Researcher: The target is an anti-sigma factor antagonist from Amycolatopsis, or possibly one domain of it: MIEGPPARVNFALELTSTGAATVLKAIGEIDASVSGELRDRLAAAIEAGAPVLADLSEVTFCDSTGLTALIHAHRAAVAAGTRFVLVTKQRAVLRPISLLGLAEILEIHPDVEAARTALG

The starting antibody Fv is: VH: QVQLVQSGAEVKKPGSSVKVSCKASGGSFGEYYISWVRQAPGQGLEWMGGILPLVDRKNYAQKFQGRVTITADESTSTAYMELSSLRSEDTAVYYCARQPLLPSYDDEDNDVWGQGTLVTVSS VL: AIRMTQSPSSVSASVGDRVTITCRASQGDYELVAWYQQKPGRAPKLLISTLSPHVSGVPSRFSGGGSGRGFTLTISSLQLEDFATYYCQQGSFKNSTFGQGTKVEIK

The two are predicted to dock like this:
């Protein structure tokens, strides 16, 4: 028997802008059911060429598939010459990044205003 | 399912180097942590280092810093561990392991270990 | 360097016994701890990880506990296939350490 796809009741993804940057805001829990969409949306934003801000400030859970999506976005941004930054204070995101040694690779800011300042 | 197949056993002289390969088949490679762990005869497990191939991020245990080099080739799904300036106490079985980054809801996110490669260092 | 000390070094037990193995870090407060089983001539096998709450194929008699610097692996009712050596591991990609091992032997 094939189980149906996981419900997405606790996840939302919003696209906006701030200055010259594209903002992709994720809300809720990032797992395998949504991480493909997140990766695709980040890749499209990065390909468009403007700086990209992944606003994870309202993300309360992020598994391996979510982190993998962020790593792919970083790799794509480096290849495209595009700035890619994260916004979060959430321990659910920051702690695994620190434990895996990814804090030296992923540029992380505590809020959108700090990220905007860093982007210039 | 993913399998890790390591290169064959080697006999080496003190002062030489050995390079052990670890090829992944049947699954993803670059998005997983590839760790190297050794086990001397009758001894416990000893972590040597690892690599996240997708971003070429590597770390080494302090004990092996300067003697170990870990690399990966995504095009062949193969990781390598090279240990130089070999001594008799480097005689061990060397394992590679593919490890998930974080807890996942996927049942398929278990560790996968290679079969081990015996390296014997003798004069 | 961080040292992980397992207790006991070995235990002699019978089928059906409850076995508890402890692992203590010399310093730090760890959230990433794993337990491995290894049988002679074979690669280790992951049993429990704080990063992988669902380890497929591991019997429910294996459970983990503890926090800070002290961690436990419990086998609630030992079976014949459980006679093996067990290792704890703390660490992340940047820094990882195994305990020295605990051999569980048939009495």
């Amino acid at each position: 028997m094939i189980e149906g796809p996981p419900a997405r009741v606790n996840f939302a993804l919003e696209l906006t802008s701030t200055g010259a940057a594209t903002v992709l805001k994720a809300i809720g829990e990032i797992d395998a059911s949504v991480s493909g969409e997140l990766r695709d949306r980040l890749a499209a934003a990065i390909e468009a060429g403007a700086p990209v801000l992944a606003d994870l400030s309202e993300v309360t859970f992020c598994d391996s598939t979510g982190l993998t999506a962020l790593i792919h976005a970083h790799r794509a941004a480096v290849a495209a010459g595009t700035r890619f930054v994260l916004v979060t204070k959430q321990r659910a995101v920051l702690r695994p990044i620190s434990l895996l040694g990814l804090a030296e690779i992923l540029e992380i800011h505590p809020d959108v205003e700090a990220a905007r300042t860093a982007l210039g | 399912q993913v399998q890790l197949v390591q290169s064959g056993a080697e006999v080496k002289k003190p002062g030489s180097s050995v390079k052990v390969s670890c090829k992944a088949s049947g699954g993803s490679f670059g998005e997983y942590y590839i760790s190297w762990v050794r086990q001397a005869p009758g001894q416990g497990l000893e972590w040597m280092g690892g690599i996240l191939p997708l971003v070429d991020r590597k770390n080494y245990a302090q004990k092996f810093q300067g003697r170990v080099t870990i690399t990966a080739d995504e095009s062949t799904s193969t990781a390598y561990m090279e240990l130089s300036s070999l001594r008799s106490e480097d005689t061990a079985v060397y394992y590679c392991a593919r490890q998930p980054l974080l807890p996942s809801y996927d049942d398929e996110d278990n560790d996968v270990w290679g079969q081990g490669t015996l390296v014997t260092v003798s004069s | 360097a961080i040292r992980m000390t397992q207790s006991p070094s070995s235990v002699s037990a019978s089928v059906g016994d409850r076995v508890t193995i402890t692992c203590r870090a010399s310093q730090g407060d760890y959230e990433l701890v794993a337990w491995y089983q290894q049988k002679p001539g074979r690669a280790p096998k992951l049993l429990i990880s704080t990063l992988s709450p669902h380890v497929s194929g591991v019997p429910s008699r294996f459970s983990g506990g503890g926090s800070g610097r002290g961690f436990t692996l419990t086998i609630s009712s030992l079976q014949l296939e459980d006679f093996a050596t067990y290792y704890c591991q703390q660490g992340s990609f940047k820094n990882s350490t195994f305990g020295q091992g605990t051999k569980v032997e048939i009495k």

Where do they meet?

Modeller: On a mostly helical surface, where target Leu67, Ile71, Pro96, Leu99, Leu100 and Ile105 offer hydrophobic contacts. The site also includes target Asp63, Ser64, Arg75, Arg91, Arg95 and Glu104. HC and LC mark the binder's heavy and light chains, each numbered sequentially. All structures and outcomes here are computed, not measured.

Researcher: What does LC p.Glu31Ile do in the first round?

Modeller: Predicted binding is far weaker. In CDR-L1, the glutamate forms salt bridges with target Arg91 and Arg95, while the isoleucine variant cannot be placed reliably on the target. Leaving those arginines without a negative partner is the likely cost.

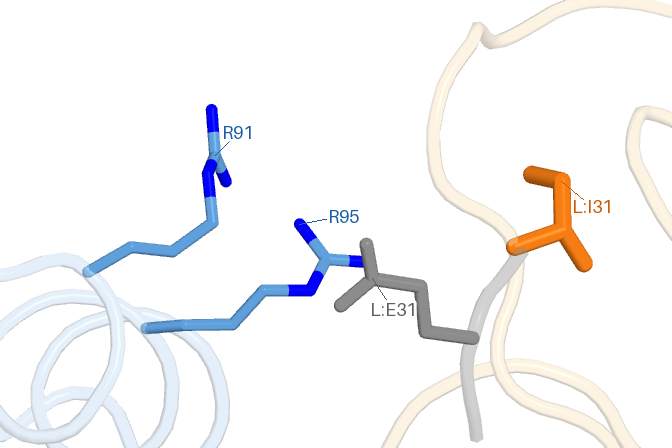
LC p.Glu31Ile beside target Arg91 and Arg95, with the old side chain gray, the new one orange and target residues blue. Only one of the repeated predictions is pictured each time, with dashes for its possible hydrogen bonds; some don't hold up in repeat predictions, and the text doesn't count them.

Researcher: And HC p.Leu101Pro + LC p.Ser92Arg?

Modeller: The pair scores far below the starting design, which stays. HC Leu101 in CDR-H3 rests against target Leu100, and LC Ser92 in CDR-L3 hydrogen-bonds to the backbone of target Leu99. The variant has no dependable pose. Proline may distort its loop, or arginine may crowd the interface.

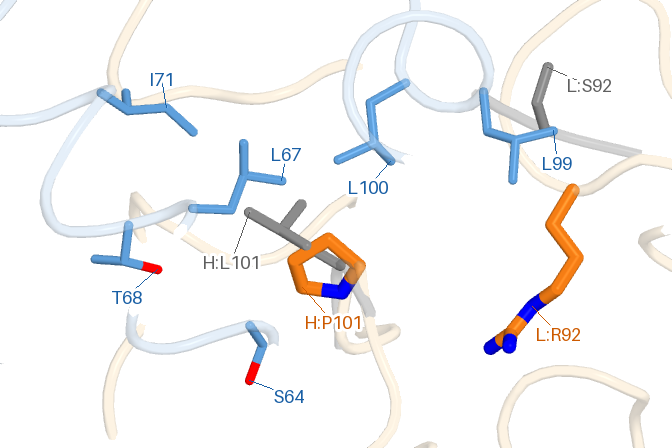
HC p.Leu101Pro + LC p.Ser92Arg near target Leu67, Leu99 and Leu100.

Researcher: How does HC p.Ser104Asp fare?

Modeller: It is predicted to bind better and becomes the best design so far. The CDR-H3 serine only grazes target Asp63, Ser64 and Thr65. Aspartate hydrogen-bonds to both the backbone and side chain of target Ser64 and packs against it, as HC Leu102 stops doing. Those bonds apparently outweigh having the like charge of target Asp63 nearby.

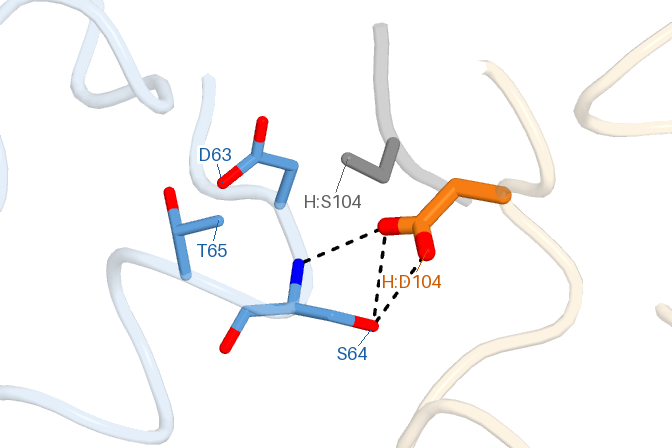
HC p.Ser104Asp with target Asp63, Ser64 and Thr65.

Researcher: What about HC p.Leu102Tyr on that design?

Modeller: It is inferior by the score and is dropped. This CDR-H3 leucine nestles against target Leu67, Pro96 and Leu100, with a backbone hydrogen bond to Ser64. Tyrosine lies against target Leu99 instead, suggesting that the ring does not fit the same space. HC Glu31 also loses its salt bridge to target Arg39 and its packing against His72.

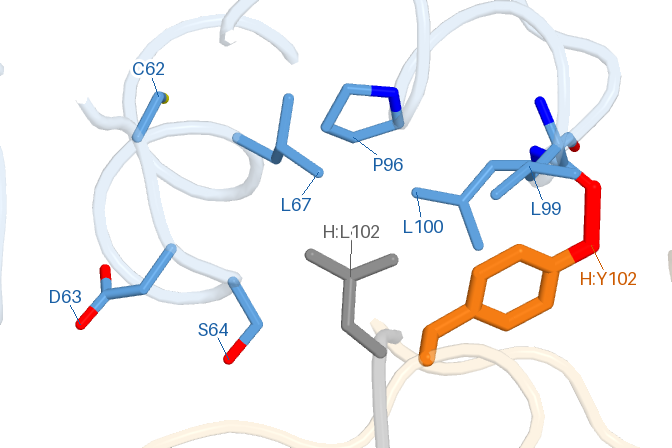
HC p.Leu102Tyr among target Ser64, Leu67, Pro96, Leu99 and Leu100.

Researcher: What comes of HC p.Leu54Asn + HC p.Asp104Pro + LC p.Glu31Asn + LC p.Ser92Ile?

Modeller: Predicted binding is much weaker, so none is kept. Beforehand, HC Leu54 in CDR-H2 packs against target Ile71, His72 and Arg75, HC Asp104 bonds to target Ser64, LC Glu31 pairs with target Arg95, and LC Ser92 bonds to target Leu99's backbone. Afterwards there is no trustworthy pose. Each swap removes chemistry those contacts use, so none can be singled out.

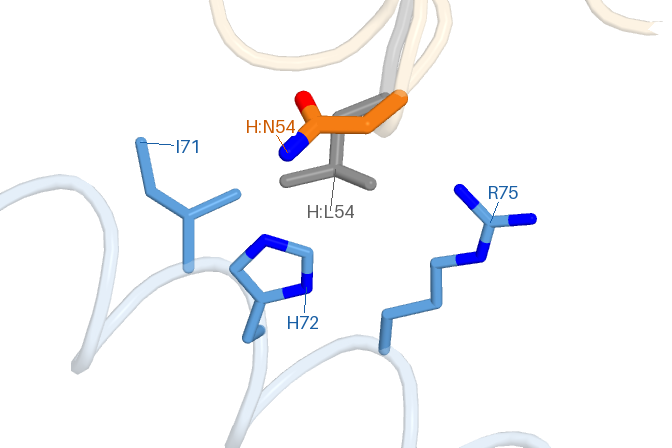
HC p.Leu54Asn, laid onto the earlier pose, with target Ile71, His72 and Arg75.

Researcher: And HC p.Pro100His + HC p.Leu102Trp?

Modeller: This round scores far below the best design so far. In CDR-H3, HC Pro100 brushes target Ser64, while histidine makes no lasting contact. Tryptophan touches target Ser64 and Leu67 but loses the leucine's backbone bond and its contacts with target Pro96 and Leu100. The binder shifts, trading LC Ser92's bond to target Leu99 for other light-chain contacts. Tryptophan's bulk is a plausible cause, though it is not isolated.

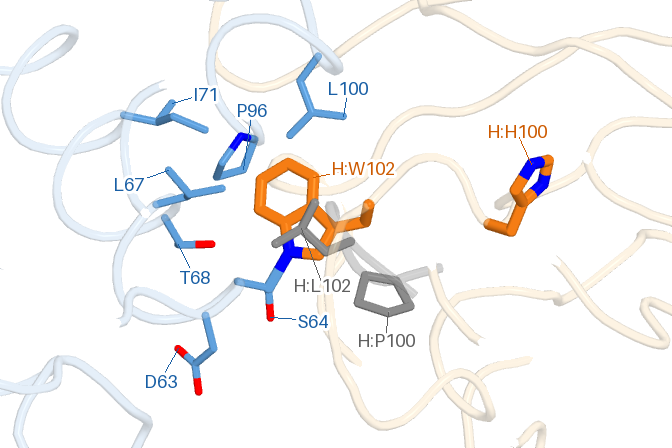
HC p.Pro100His + HC p.Leu102Trp near target Ser64, Leu67, Pro96 and Leu100.

Researcher: What happens with HC p.Arg57Asn + HC p.Leu101Asp?

Modeller: It is predicted to bind worse and is set aside. In CDR-H2, asparagine keeps the arginine's contact with target Ile105 but not its salt bridge to Glu104. HC Leu101, here against target Leu67, becomes an aspartate against target Leu100. The pose moves, and hydrogen bonds to target Ser64 and Leu99 disappear. Both the lost ion pair and a charge on a greasy surface could contribute.

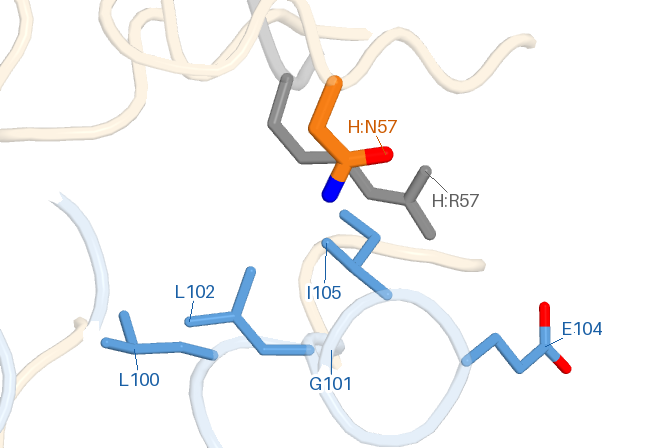
HC p.Arg57Asn with target Gly101, Glu104 and Ile105.

Researcher: How about HC p.Leu102Ser?

Modeller: By the score it is far inferior, and leucine stays. Leucine reaches target Leu67, Pro96 and Leu100, whereas the serine variant finds no convincing placement. Serine is probably too small and polar for that patch. Taken with the aromatic swaps, this suggests that both shape and hydrophobicity matter.

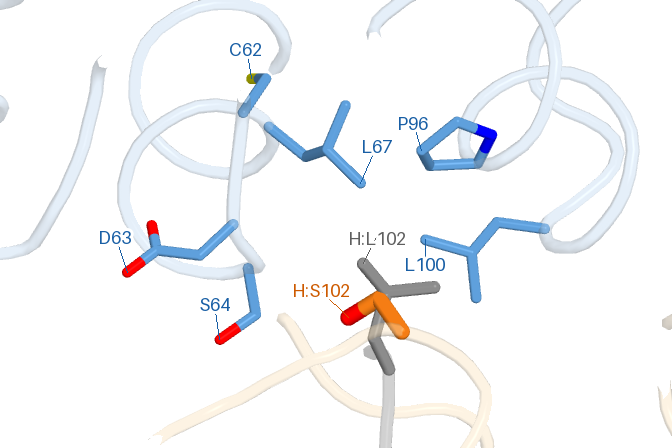
HC p.Leu102Ser among target Ser64, Leu67, Pro96 and Leu100.

Researcher: And HC p.Arg57Lys?

Modeller: Predicted binding is stronger, and the swap carries forward. Lysine preserves the salt bridge with target Glu104 and the packing against Ile105, and adds contact with target Gly101. Its slimmer tip may settle closer while supplying the same charge.

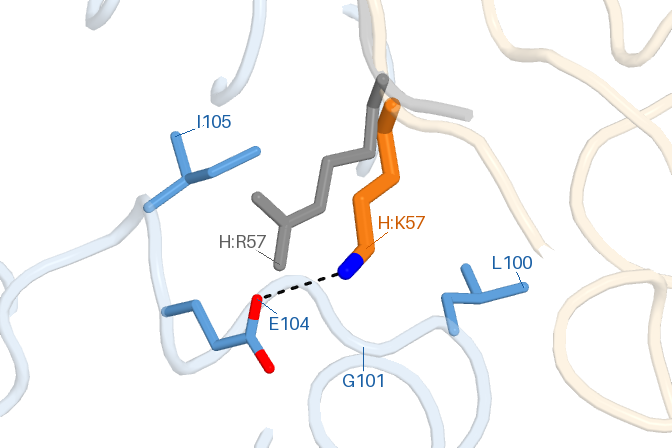
HC p.Arg57Lys with target Leu100, Gly101, Glu104 and Ile105.

Researcher: What does HC p.Gly30Ile + HC p.Asp106Pro give?

Modeller: It scores above the best design so far, and both swaps are kept. Neither old residue holds a steady contact. Isoleucine in CDR-H1 just reaches target Arg75, while proline in CDR-H3 lies against target Asp63, Ser64 and Thr65. Removing a negative charge from the loop near target Asp63 might help, but this round cannot divide the credit.

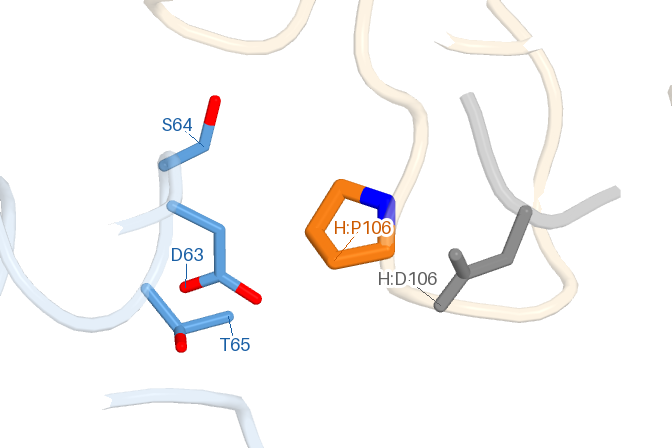
HC p.Asp106Pro, with the old binder laid onto the new pose, beside target Asp63, Ser64 and Thr65.

Researcher: What of HC p.Leu54Met?

Modeller: Predicted binding is about the same, so leucine remains. Methionine reproduces its packing against target Ile71, His72 and Arg75 and its backbone hydrogen bond to Arg75, although HC Pro106 loses touch with target Ser64 and Thr65. Either hydrophobic side chain seems to serve.

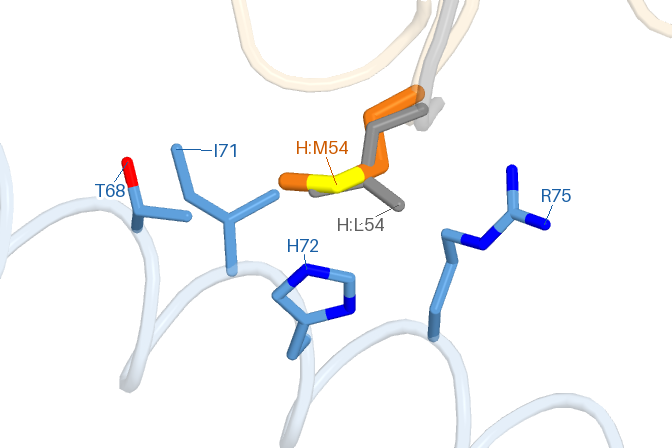
HC p.Leu54Met with target Thr68, Ile71, His72 and Arg75.

Researcher: And HC p.Pro106Thr?

Modeller: The two score about level, and proline is retained. Threonine has no persistent contact where proline meets target Asp63, Ser64 and Thr65. That packing therefore seems to add little, and the earlier gain may owe more to losing the aspartate or adding HC Ile30.

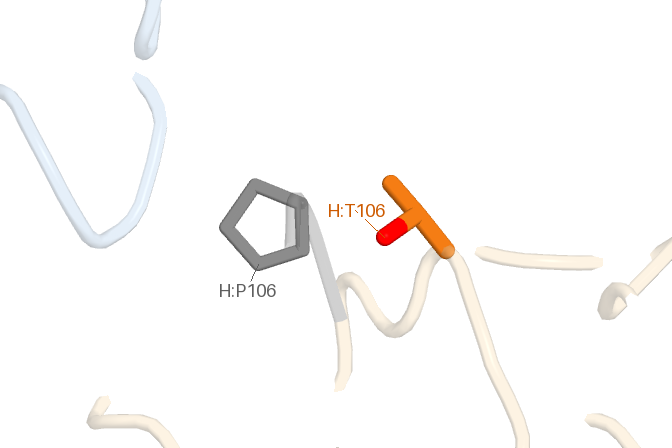
HC p.Pro106Thr, with the old binder laid onto the new pose and no target residue close enough to draw.

Researcher: How does HC p.Leu52Ile + HC p.Pro100His + LC p.Glu31Asp + LC p.Phe93Pro turn out?

Modeller: It is superior by the score, and all four carry forward. In CDR-H2, HC Leu52 scarcely reaches target Ile71, whereas isoleucine packs against target Leu100 and Leu102. HC His100 turns a glancing touch on target Ser64 into packing. LC Asp31 keeps the salt bridges to target Arg91 and Arg95. In CDR-L3, LC Pro93 adds target Leu99 to the phenylalanine's contact with Leu100.

Elsewhere, HC Asn59 gains a hydrogen bond to target Leu100's backbone, HC Leu101 replaces HC Leu102 against that residue, and HC Glu31 lets go of target His72. Fuller coverage of the target's leucines may explain the gain, but no single swap can claim it.

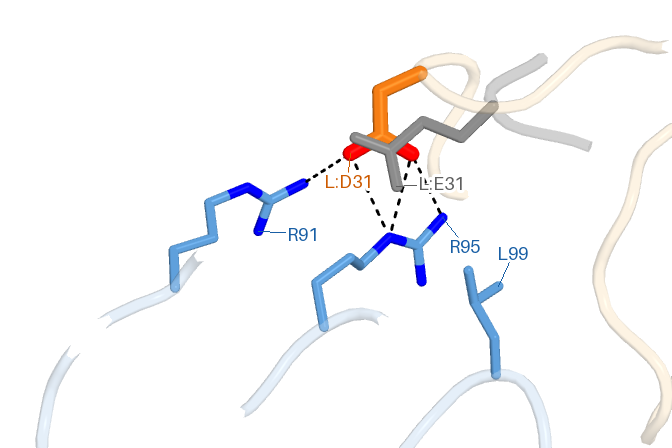
LC p.Glu31Asp with target Arg91, Arg95 and Leu99.

Researcher: What about HC p.Glu31Leu + HC p.Ile52Leu + HC p.Asn59Ala + HC p.Leu101Gln?

Modeller: That set is predicted to bind far worse and is discarded. Before it, HC Glu31 in CDR-H1 touches target Thr68, while HC Ile52, Asn59 and Leu101 all converge on target Leu100. No reliable pose emerges afterwards. Alanine cannot make a side-chain hydrogen bond and glutamine is more polar than leucine, so disruption around target Leu100 is plausible, though the effects are entangled.

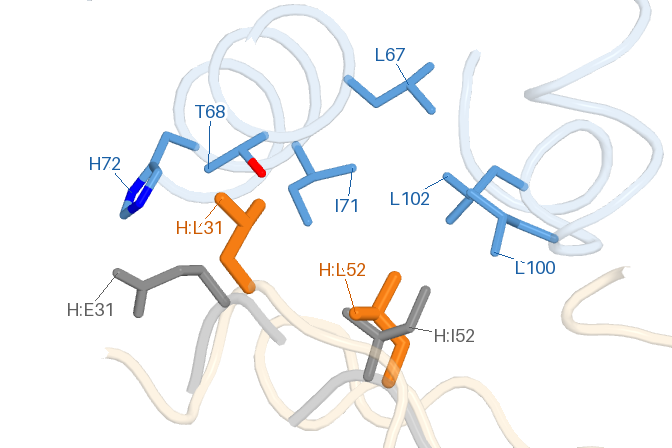
HC p.Glu31Leu + HC p.Ile52Leu, laid onto the earlier pose, near target Thr68, His72, Leu100 and Leu102.

Researcher: And HC p.Ile52Ala + HC p.Leu54Tyr?

Modeller: It scores far below the best design so far. The isoleucine covers target Leu100 and Leu102, and the leucine covers target Ile71, His72 and Arg75. The variant's placement is too uncertain to read contacts from. Alanine may leave a gap, tyrosine may be too bulky, or both.

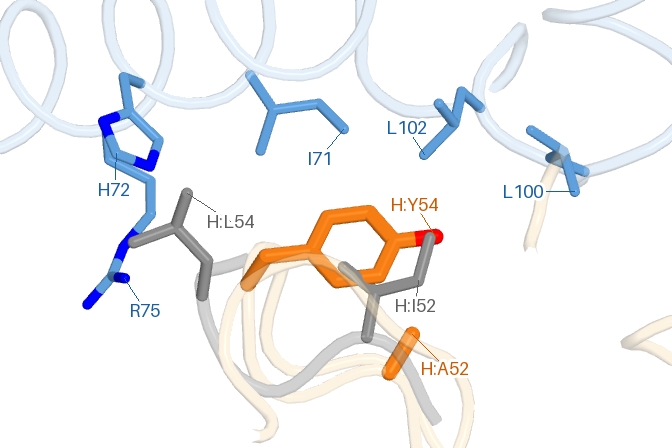
HC p.Ile52Ala + HC p.Leu54Tyr with target Ile71, His72, Arg75, Leu100 and Leu102.

Researcher: What does HC p.Tyr105Ser do?

Modeller: Predicted binding is essentially unchanged, and tyrosine stays. This CDR-H3 residue hydrogen-bonds to target Asp63, while serine makes no stable contact, and HC Leu102 also loses its packing there. Those contacts appear dispensable.

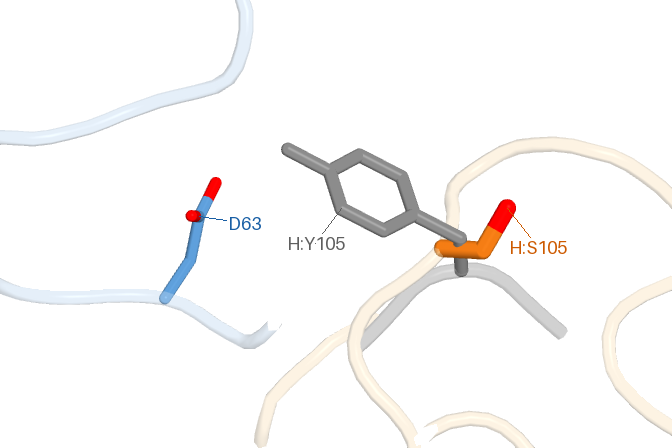
HC p.Tyr105Ser beside target Asp63.

Researcher: Which design is best overall?

Modeller: The one from round thirteen, which is predicted to bind far better than the start and has a confidently modelled interface. It carries HC p.Gly30Ile + HC p.Leu52Ile + HC p.Arg57Lys + HC p.Pro100His + HC p.Ser104Asp + HC p.Asp106Pro + LC p.Glu31Asp + LC p.Phe93Pro.

Its sequence is: VH: QVQLVQSGAEVKKPGSSVKVSCKASGGSFIEYYISWVRQAPGQGLEWMGGIIPLVDKKNYAQKFQGRVTITADESTSTAYMELSSLRSEDTAVYYCARQHLLPDYPDEDNDVWGQGTLVTVSS VL: AIRMTQSPSSVSASVGDRVTITCRASQGDYDLVAWYQQKPGRAPKLLISTLSPHVSGVPSRFSGGGSGRGFTLTISSLQLEDFATYYCQQGSPKNSTFGQGTKVEIK

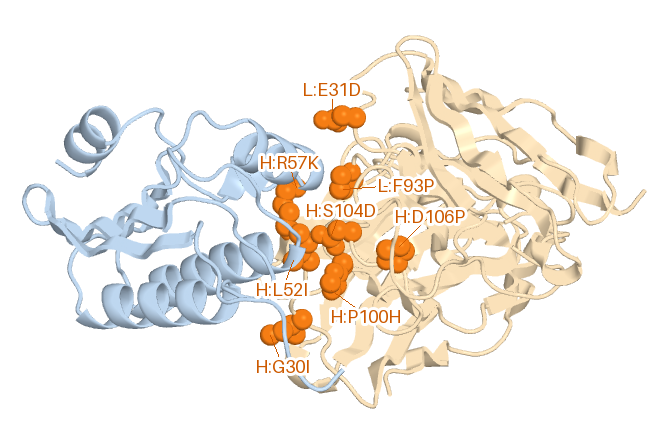
The whole final complex, with the target pale blue, the binder pale orange and side chains that differ from the start as orange spheres.

Researcher: So what does this target want from a binder?

Modeller: The predictions favor medium-sized hydrophobic side chains on its nonpolar surface. The clearest case is HC Leu102 against target Leu67 and Pro96. Leucine or methionine suits HC 54 by target Ile71. HC Ile52, HC Leu101 and LC Pro93 cover target Leu100, though their support comes only from combined swaps.

Around that core, they favor an acid at LC 31 for target Arg91 and Arg95, lysine at HC 57 for target Glu104, and aspartate at HC 104 to hydrogen-bond with target Ser64. HC 105 and 106 appear more forgiving. They disfavor an aromatic or serine at HC 102 and isoleucine in place of the LC 31 acid. Less certainly, they argue against proline or polar residues at HC 101, losing the charge at HC 57, and shrinking HC 52 while enlarging HC 54.